# Nanobody substitutions at a strand–helix face of an anti-sigma factor antagonist

## The site and the starting design

The most distinctive feature of this site is a tryptophan on an edge of the target, a broad aromatic surface exposed beside a helix lined with small alanines. The target is an anti-sigma factor antagonist from Amycolatopsis, and the binder is a nanobody of 122 residues. All structures and binding outcomes described here were computed; none has been measured.

Target sequence: MDSGLDVEWARRRDRVELTVAGEIDMATAPRLRDAIAAARTGTGIRSVRVDLSLVDFLDSSGLAVLAEAHSACAEDGQRMEVVCANQAVRRPLRITGLDRVLTVVEPAPVGVGGSTSAARGGAARCG

Starting nanobody sequence: QVQLQESGGGLVQAGGSLRLSCAVSGSGLSILPAGWYRQAPGKQREFVASINDKAKTYYRDSVKGRFTISRDNAKNTVYLQMNSLKPEDTAVYYCNAFIEIRGDVEIARDYWGQGTQVTVSS

Modelled complex:
């Protein structure tokens, strides 16, 4: 049965990158909270990237999780970035003002040096 | 291959108790946060309880004081003790665990069990 949210992370040296897909709402937000907390507690982690580019719904439960993660990272001397690629994420962040608190970045080009711009629209949607 | 196996579900009268177990099998793994979720017919899956690798626990408000989550790292098993059960606790209970698999890059993802039915009769 579809759980509504998929989370995976990878740690390398002082960085961790979480990839999140699906919907972040009251039913799924506790999993996101637990995932971010687990991912960032690795020894020597200084940088936390939460990639929401595949998230298609974000409500107040998810916003609270991101705000709490931001505060926890700041307390522990970790920098947190949120990757945002669409209005389903960008709009709730903007409406609540959280986009001025969090460090929000665009997704990196797919394949680094490969063809893409799919995130930028146009004919570069590869796939 | 990582597998999660729930056990301990069944039929119980209101006010009764059940203990759910979730055994995690596989080699070269570490269990990070783990928890229990439940889904009643026609409803969305909802959070019940979780426990992290430092034994900090979180509970849904409606089960706090009645349910206790715990873990036994030597057995790779997570437990949910459910006391004072009510008909509204009737659901399929799913185990969820974030599991790290060793390599040059430490990668972790969540895994789910198949679920165990809990039915509380009045």
């Amino acid at each position: 049965m579809d759980s509504g949210l998929d989370v995976e992370w990878a740690r390398r040296r002082d960085r961790v990158e979480l990839t999140v897909a699906g919907e972040i709402d009251m039913a799924t937000a506790p999993r996101l909270r637990d995932a971010i907390a687990a991912a960032r507690t690795g020894t020597g982690i200084r940088s936390v990237r939460v990639d929401l580019s595949l998230v298609d719904f974000l409500d107040s439960s998810g916003l609270a999780v991101l705000a709490e993660a931001h505060s926890a990272c700041a307390e522990d001397g970790q920098r947190m970035e949120v990757v945002c690629a669409n209005q389903a994420v960008r709009r709730p962040l903007r409406i609540t003002g959280l986009d001025r608190v969090l460090t929000v970045v665009e997704p990196a080009p797919v394949g680094v040096g490969g063809s893409t711009s799919a995130a930028r629209g146009g004919a570069a949607r590869c796939g | 291959q990582v597998q999660l196996q729930e056990s301990g579900g069944g039929l119980v009268q209101a006010g009764g108790s059940l203990r759910l177990s979730c055994a995690v099998s596989g080699s070269g793994l570490s269990i990070l946060p783990a928890g229990w979720y439940r889904q009643a017919p026609g409803k969305q899956r909802e959070f019940v309880a979780s426990i992290n690798d430092k034994a900090k626990t979180y509970y849904r408000d409606s089960v706090k004081g009645r349910f206790t989550i715990s873990r036994d790292n030597a057995k790779n098993t997570v437990y949910l003790q459910m006391n004072s059960l009510k008909p509204e606790d009737t659901a399929v209970y799913y185990c969820n665990a974030f599991i790290e698999i060793r390599g040059d890059v430490e990668i972790a993802r969540d895994y789910w069990g198949q679920g165990t039915q809990v039915t509380v009769s009045s």

Residues are numbered sequentially along each chain, so nanobody positions may differ from those in standard antibody schemes.

The tryptophan is W9, on a strand that also carries R11. The neighboring helix presents P30, R31, R33, D34, A35, A37 and A38. The face is therefore greasy at its center, with charged residues around it. In the starting model, the nanobody's CDR3 covered W9 with F98 and A108, while E100 and E106 paired with the target's R11 and D110 paired with the target's R31. From CDR1, L32 lay against W9 and P33 against D34 and A38. From CDR2, S50 hydrogen-bonded to D34 and Y58 covered R33. Each candidate below was compared with the parent sequence, meaning the best design up to that point.

## CDR3 and CDR1 over W9 and the alanine helix

The first candidate carried A108L, in CDR3. A108 rested its small side chain on the target's W9, and its backbone hydrogen-bonded to the backbone of the same residue. Following A108L, the binder–target complex was predicted to show improved binding, and this candidate became the parent sequence. L108 kept both contacts with W9 and added one with A38. Nearby, F98 gained contacts with D34 and A38, and L32 moved from W9 to A38, while V105 and R109 lost their contacts with A10 and E8. The likely reason is that leucine's larger nonpolar side chain covers more of this greasy surface.

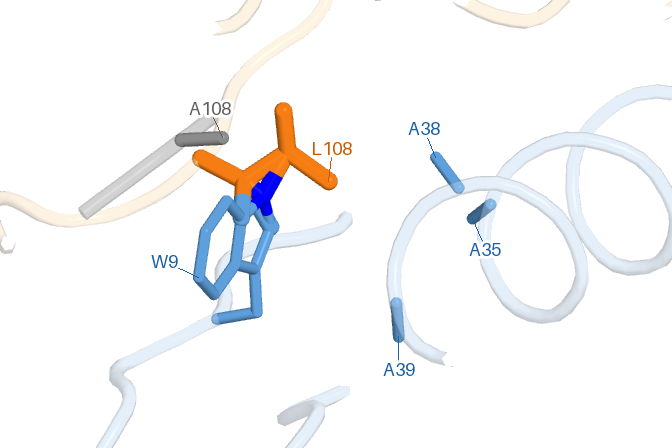
A108L in close-up, with the old side chain in gray, the new one in orange and target residues W9, A35, A38 and A39 in blue. Only one of the repeated predictions is pictured each time, with dashes for its possible hydrogen bonds; the description keeps to bonds found in a majority of the models.

The next candidate carried P33A, in CDR1. P33 sat against D34, A37 and A38 of the target helix. The interaction between the target and the P33A variant was predicted to suffer severely, and the parent sequence was retained. The model gave no placement reliable enough for new contacts to be read. Alanine is also nonpolar but smaller, so lost contact area is a plausible cause.

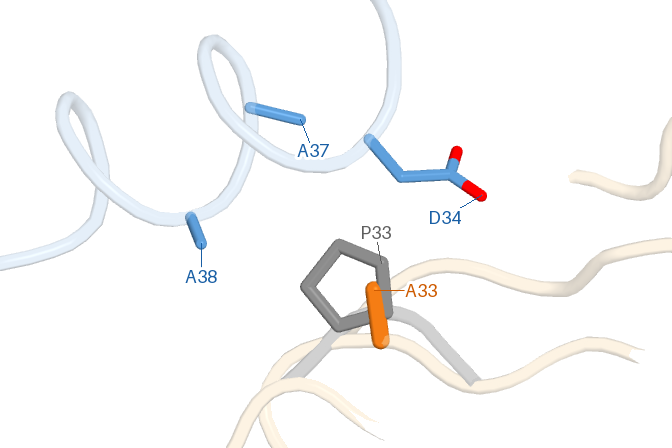
P33A, with the variant laid onto the earlier design's pose, near target residues D34, A37 and A38.

F98K followed, in CDR3. In the parent sequence, F98 lay against the target's D34, A35 and A38. Flag on F98K: possible affinity loss, predicted to be large. The parent sequence was unchanged. No trustworthy pose emerged, so what K98 would touch is unknown. Lysine replaces an aromatic ring with a flexible, positively charged chain, which probably suits the alanine surface poorly even with D34 close by.

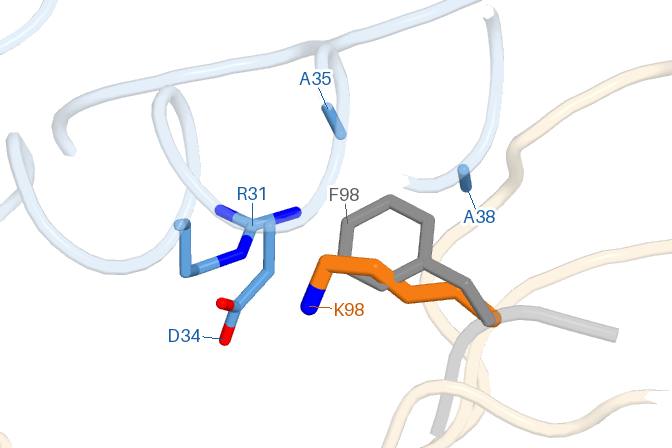
F98K, with the variant laid onto the earlier design's pose, near target residues R31, D34, A35 and A38.

D110G came next, near the end of CDR3. D110 formed a salt bridge with the target's R31. Following D110G, the binder–target complex was predicted to show severely impaired binding, and the parent sequence stayed in place. The variant could not be positioned with confidence. Glycine has no side chain and no charge, so it cannot replace the salt bridge, and that loss is the simplest explanation.

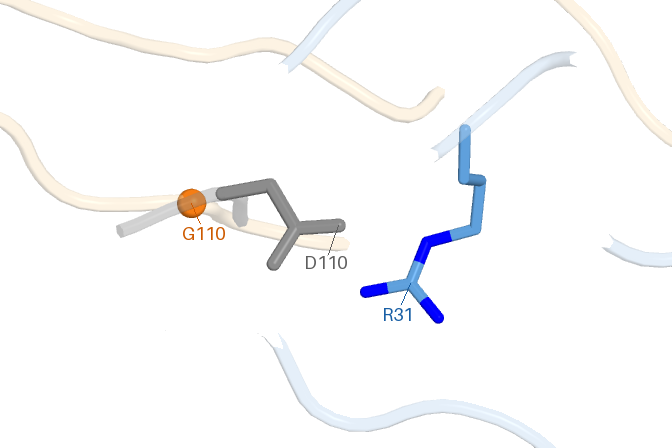
D110G, with the variant laid onto the earlier design's pose, near target residue R31.

Position 98 was then revisited with F98N. The phenylalanine's contacts were again D34, A35 and A38 on the target. The interaction between the target and the F98N variant was predicted to suffer severely, and the parent sequence carried forward as before. Its modeled complex was too uncertain to assign contacts to N98. Asparagine is smaller and polar, a likely mismatch for a surface made largely of alanine side chains.

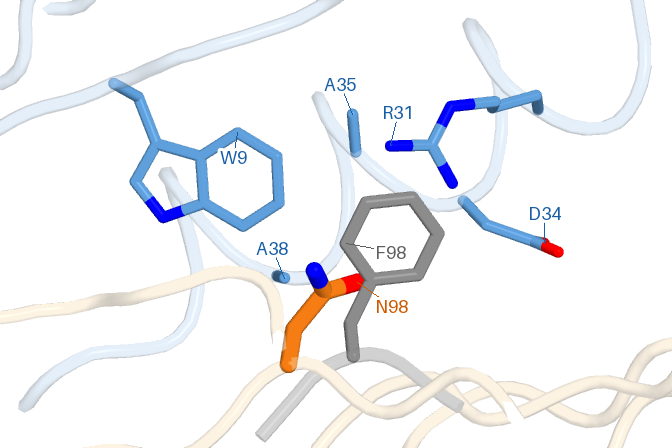
F98N in close-up, near target residues W9, R31, D34, A35 and A38.

F98L tested a nonpolar replacement for the same ring, and so the same contacts with D34, A35 and A38. Flag on F98L: possible affinity loss, again predicted to be large. The parent sequence was kept. Here too, no dependable pose was available. Because leucine is greasy yet fared badly, hydrophobic character alone appears insufficient at this position; the breadth of an aromatic ring may be what matters.

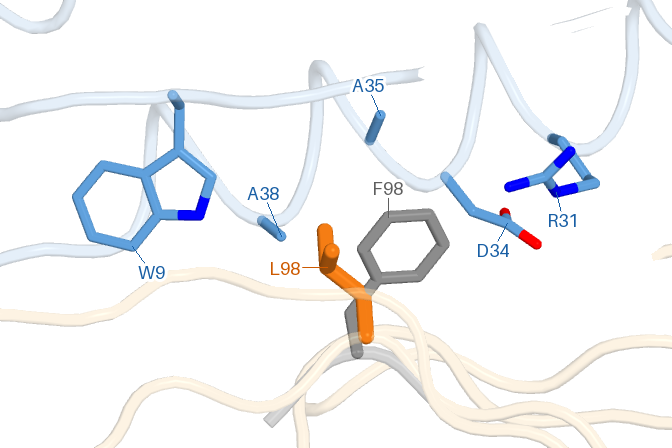
F98L, with the variant laid onto the earlier design's pose, near target residues W9, R31, D34, A35 and A38.

## The CDR3 stretch near R11

E106P changed a residue two positions before L108. E106 had paired with the target's R11 in the starting model, but in the parent sequence it made only marginal contact with W9. Following E106P, the binder–target complex was predicted to show improved binding, and this candidate became the new parent sequence. P106 made no more than slight contact with R11, so the contacts do not explain the gain. Proline restricts backbone motion, and a steadier loop is one possibility, though the model does not establish it.

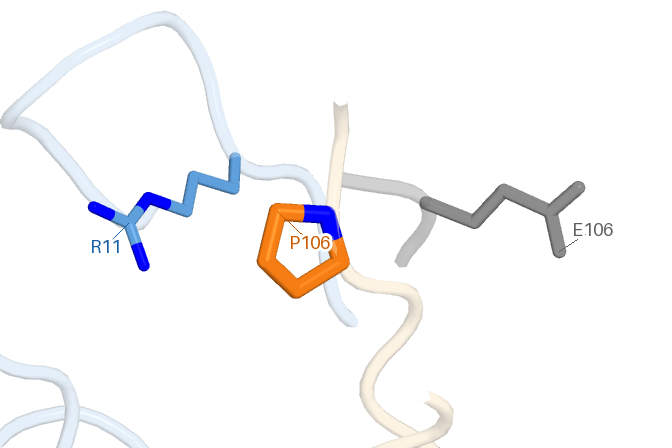
E106P, with the old binder laid onto the new pose, near target residue R11.

E100R reversed a charge elsewhere in CDR3. E100 lay at the edge of contact with the target's R11. The interaction between the target and the E100R variant was predicted to suffer, and the parent sequence was not replaced. R100 instead grazed A38, T41 and G42. Two hydrogen bonds appeared elsewhere, from Y37 to the backbone of R31 and from D53 to T41, but they did not offset the predicted loss. Replacing a negative charge near R11 with a positive one is a plausible cause.

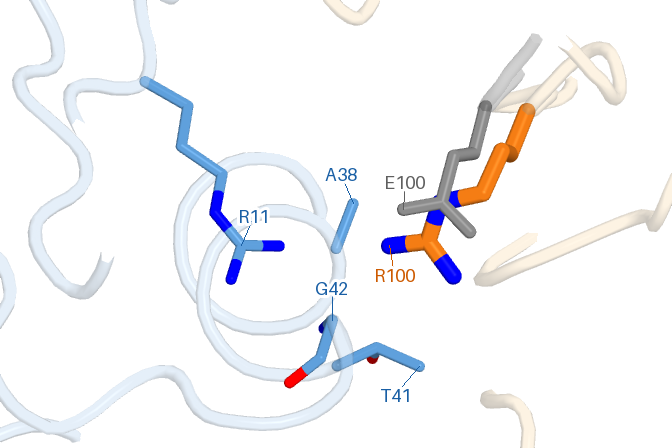
E100R in close-up, near target residues R11, A38, T41 and G42.

## CDR2 at the helix and the outer part of CDR3

S50W altered a CDR2 residue facing the charged part of the helix. S50 hydrogen-bonded to the target's R33 and D34. Flag on S50W: possible affinity loss, predicted to be large. The parent sequence remained the reference. The model did not settle on a credible arrangement for W50. Tryptophan is far bulkier than serine, so it may not fit where a small polar side chain had made those hydrogen bonds.

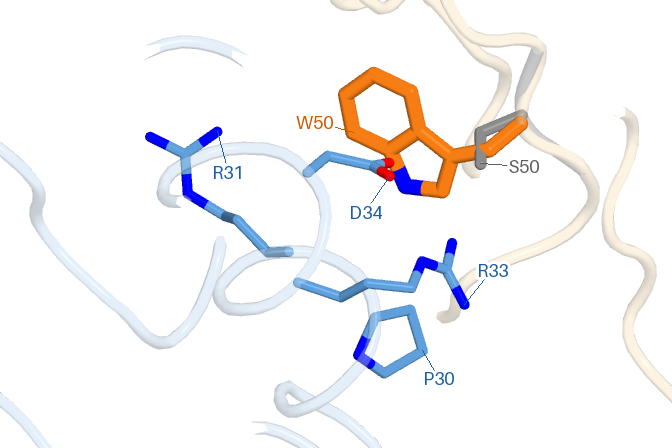
S50W, with the variant laid onto the earlier design's pose, near target residues P30, R31, R33 and D34.

I107V made a conservative change in CDR3, between P106 and L108. I107 had no steady contact with the target. Following I107V, the binder–target complex was predicted to show essentially unchanged binding, and the parent sequence was retained. V107 had no steady contact either, although the nanobody's W112 now reached the target's M1. Two similar nonpolar side chains, neither engaging the target, would be expected to behave alike.

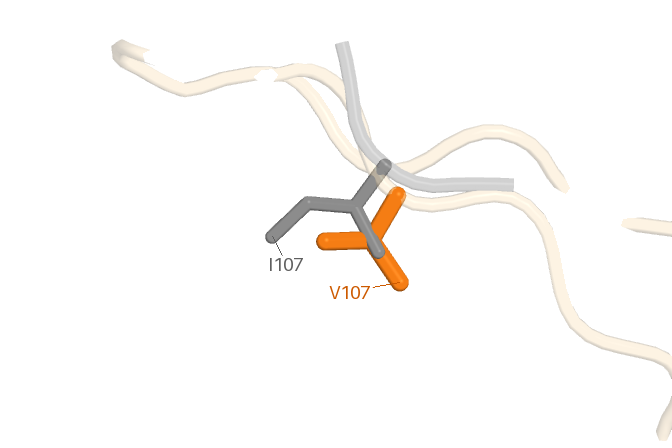
I107V in close-up, with no target residue close enough to be drawn.

## CDR1 and position 98 revisited

P33A was examined again, now in a parent sequence that also contained E106P. P33 still rested on the target's D34, A37 and A38. The interaction between the target and the P33A variant was once more predicted to suffer severely, leaving the parent sequence as it was. As before, contacts could not be assigned to A33. The same result in both backgrounds is consistent with a need for more nonpolar bulk than alanine supplies.

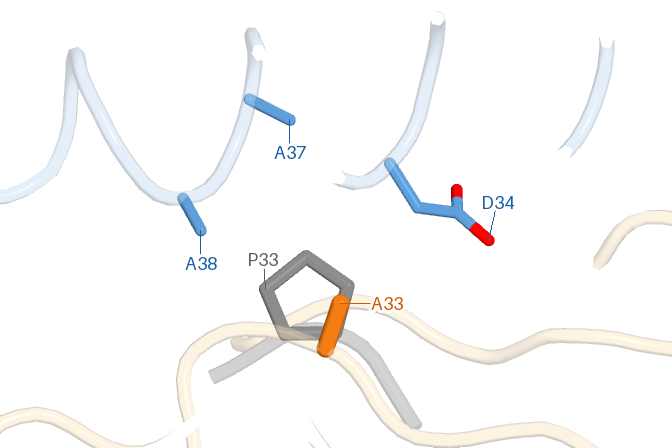
P33A in the later parent sequence, with the variant laid onto the earlier design's pose, near target residues D34, A37 and A38.

L32G removed the neighboring CDR1 side chain. L32 was in contact with the target's A38. Flag on L32G: possible no-op for affinity, with the prediction about level with the parent sequence, which was kept. G32 had no steady contact with the target. The leucine's contact therefore seems to contribute little in this model, perhaps because other nonpolar residues already cover A38.

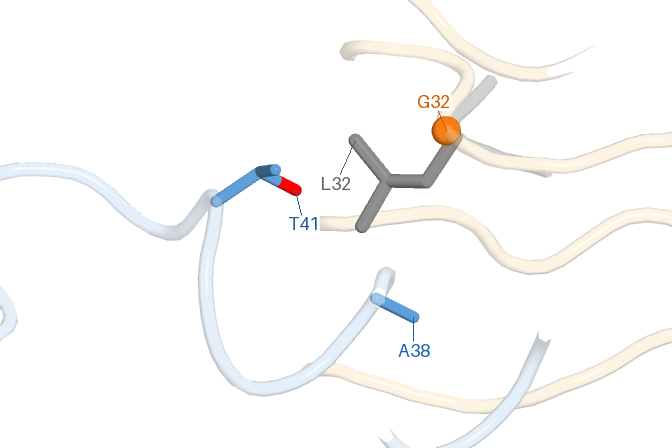
L32G in close-up, near target residues A38 and T41.

F98T placed a small polar residue at position 98, where F98 now touched the target's W9, D34, A35 and A38. Following F98T, the binder–target complex was predicted to show severely impaired binding, and the parent sequence was unaltered. The nanobody adopted a different pose, in which T98 hydrogen-bonded to the target's R100, away from the original contacts. Threonine lacks the size and aromatic surface of phenylalanine, which probably left the original placement poorly supported.

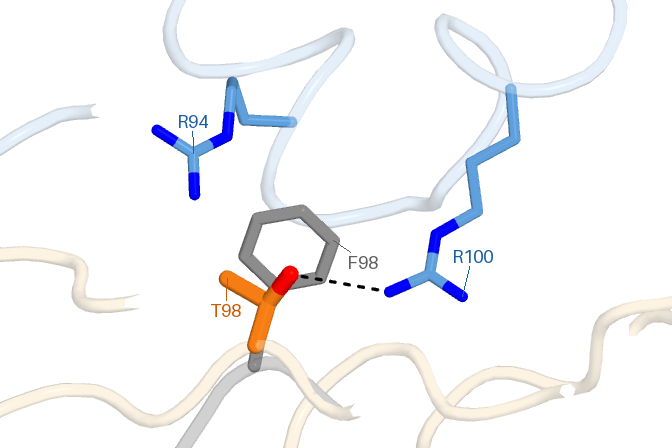
F98T, with the old binder laid onto the new pose, near target residues R94 and R100.

## Charged and peripheral positions

K54R exchanged one positively charged CDR2 residue for another. K54 had no steady contact with the target. The interaction between the target and the K54R variant was predicted to be essentially unaffected, and the parent sequence stayed the same. R54 did form a salt bridge with the target's D76, yet this brought no predicted gain. The contacts do not show why.

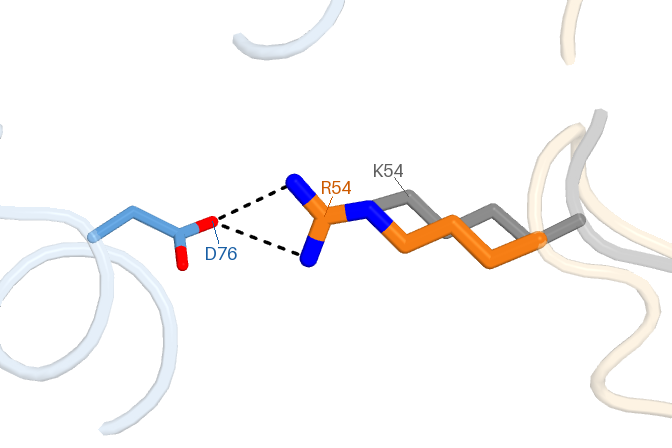
K54R in close-up, near target residue D76.

N96R introduced a positive charge at the start of CDR3. N96 made only slight contact with the target's R31. Flag on N96R: possible affinity loss, predicted to be large. The parent sequence was kept. R96 lay against R31, bringing two positive charges together, and their repulsion is the likely reason.

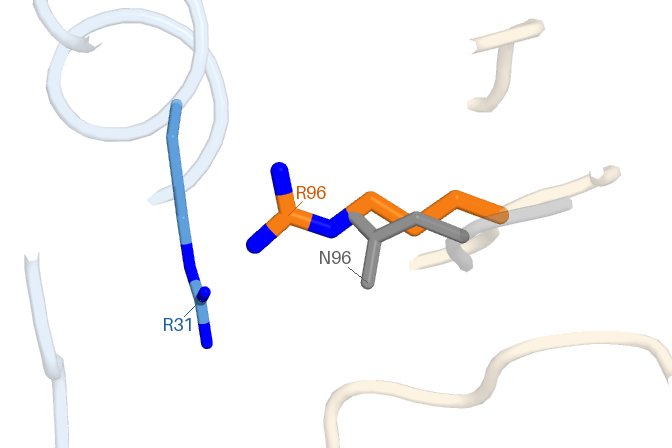
N96R in close-up, near target residue R31.

L29F enlarged a nonpolar residue in CDR1. L29 had no steady contact with the target. Following L29F, the binder–target complex was predicted to show essentially unchanged binding, and the parent sequence was retained. F29 did not reach the target either, which fits the flat result.

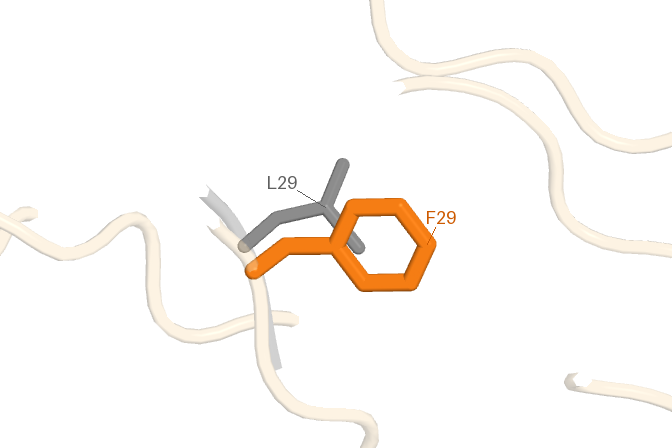
L29F in close-up, with no target residue close enough to be drawn.

## The final design and what this site favors

The best design overall was the parent sequence carrying A108L/E106P, predicted to bind far better than the starting nanobody.

Final nanobody sequence: QVQLQESGGGLVQAGGSLRLSCAVSGSGLSILPAGWYRQAPGKQREFVASINDKAKTYYRDSVKGRFTISRDNAKNTVYLQMNSLKPEDTAVYYCNAFIEIRGDVPILRDYWGQGTQVTVSS

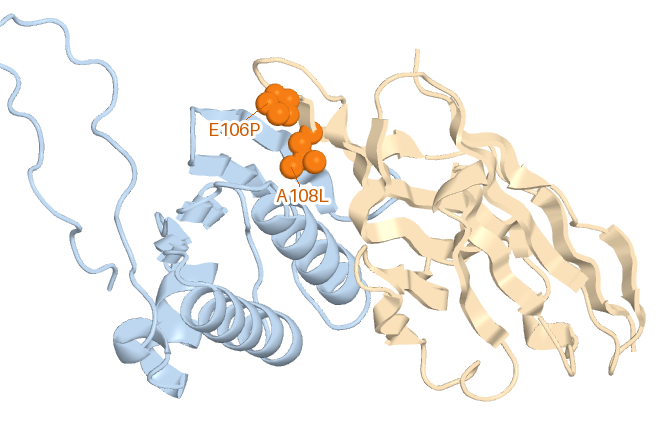
The whole final complex, with the target in pale blue, the binder in pale orange and the side chains that differ from the start shown as orange spheres.

The predictions favor a binder that covers W9 and the alanine side of the helix with well-sized nonpolar groups. Position 98 carries much of this contact and favors phenylalanine: lysine, asparagine, leucine and threonine were all predicted to be much worse, so neither a polar side chain nor a smaller greasy one sufficed. Position 108 favors leucine over alanine, and position 33 favors proline over alanine. Position 32 appears more tolerant, since glycine matched leucine there.

Around that center, charge and size matter. The predictions favor an acidic residue at position 110 to pair with R31, although only glycine was tried in its place. They disfavor arginine at position 96, close to R31, and at position 100, near R11. At position 50, small, polar serine was strongly favored over bulky tryptophan. Proline at position 106 was favored over glutamate, but its benefit has no clear explanation in the contacts.

F47 against P30 and Y58 against R33 also belong to the final modeled interface, but neither was varied, so their importance remains open. Changes at positions 29, 54 and 107, which lacked steady contact in the parent sequence, made little predicted difference, even when a new salt bridge formed. For this target, the predictions favor preserving the aromatic and nonpolar core, keeping negative charge opposite the arginines, and avoiding added positive charge or excess bulk beside the helix.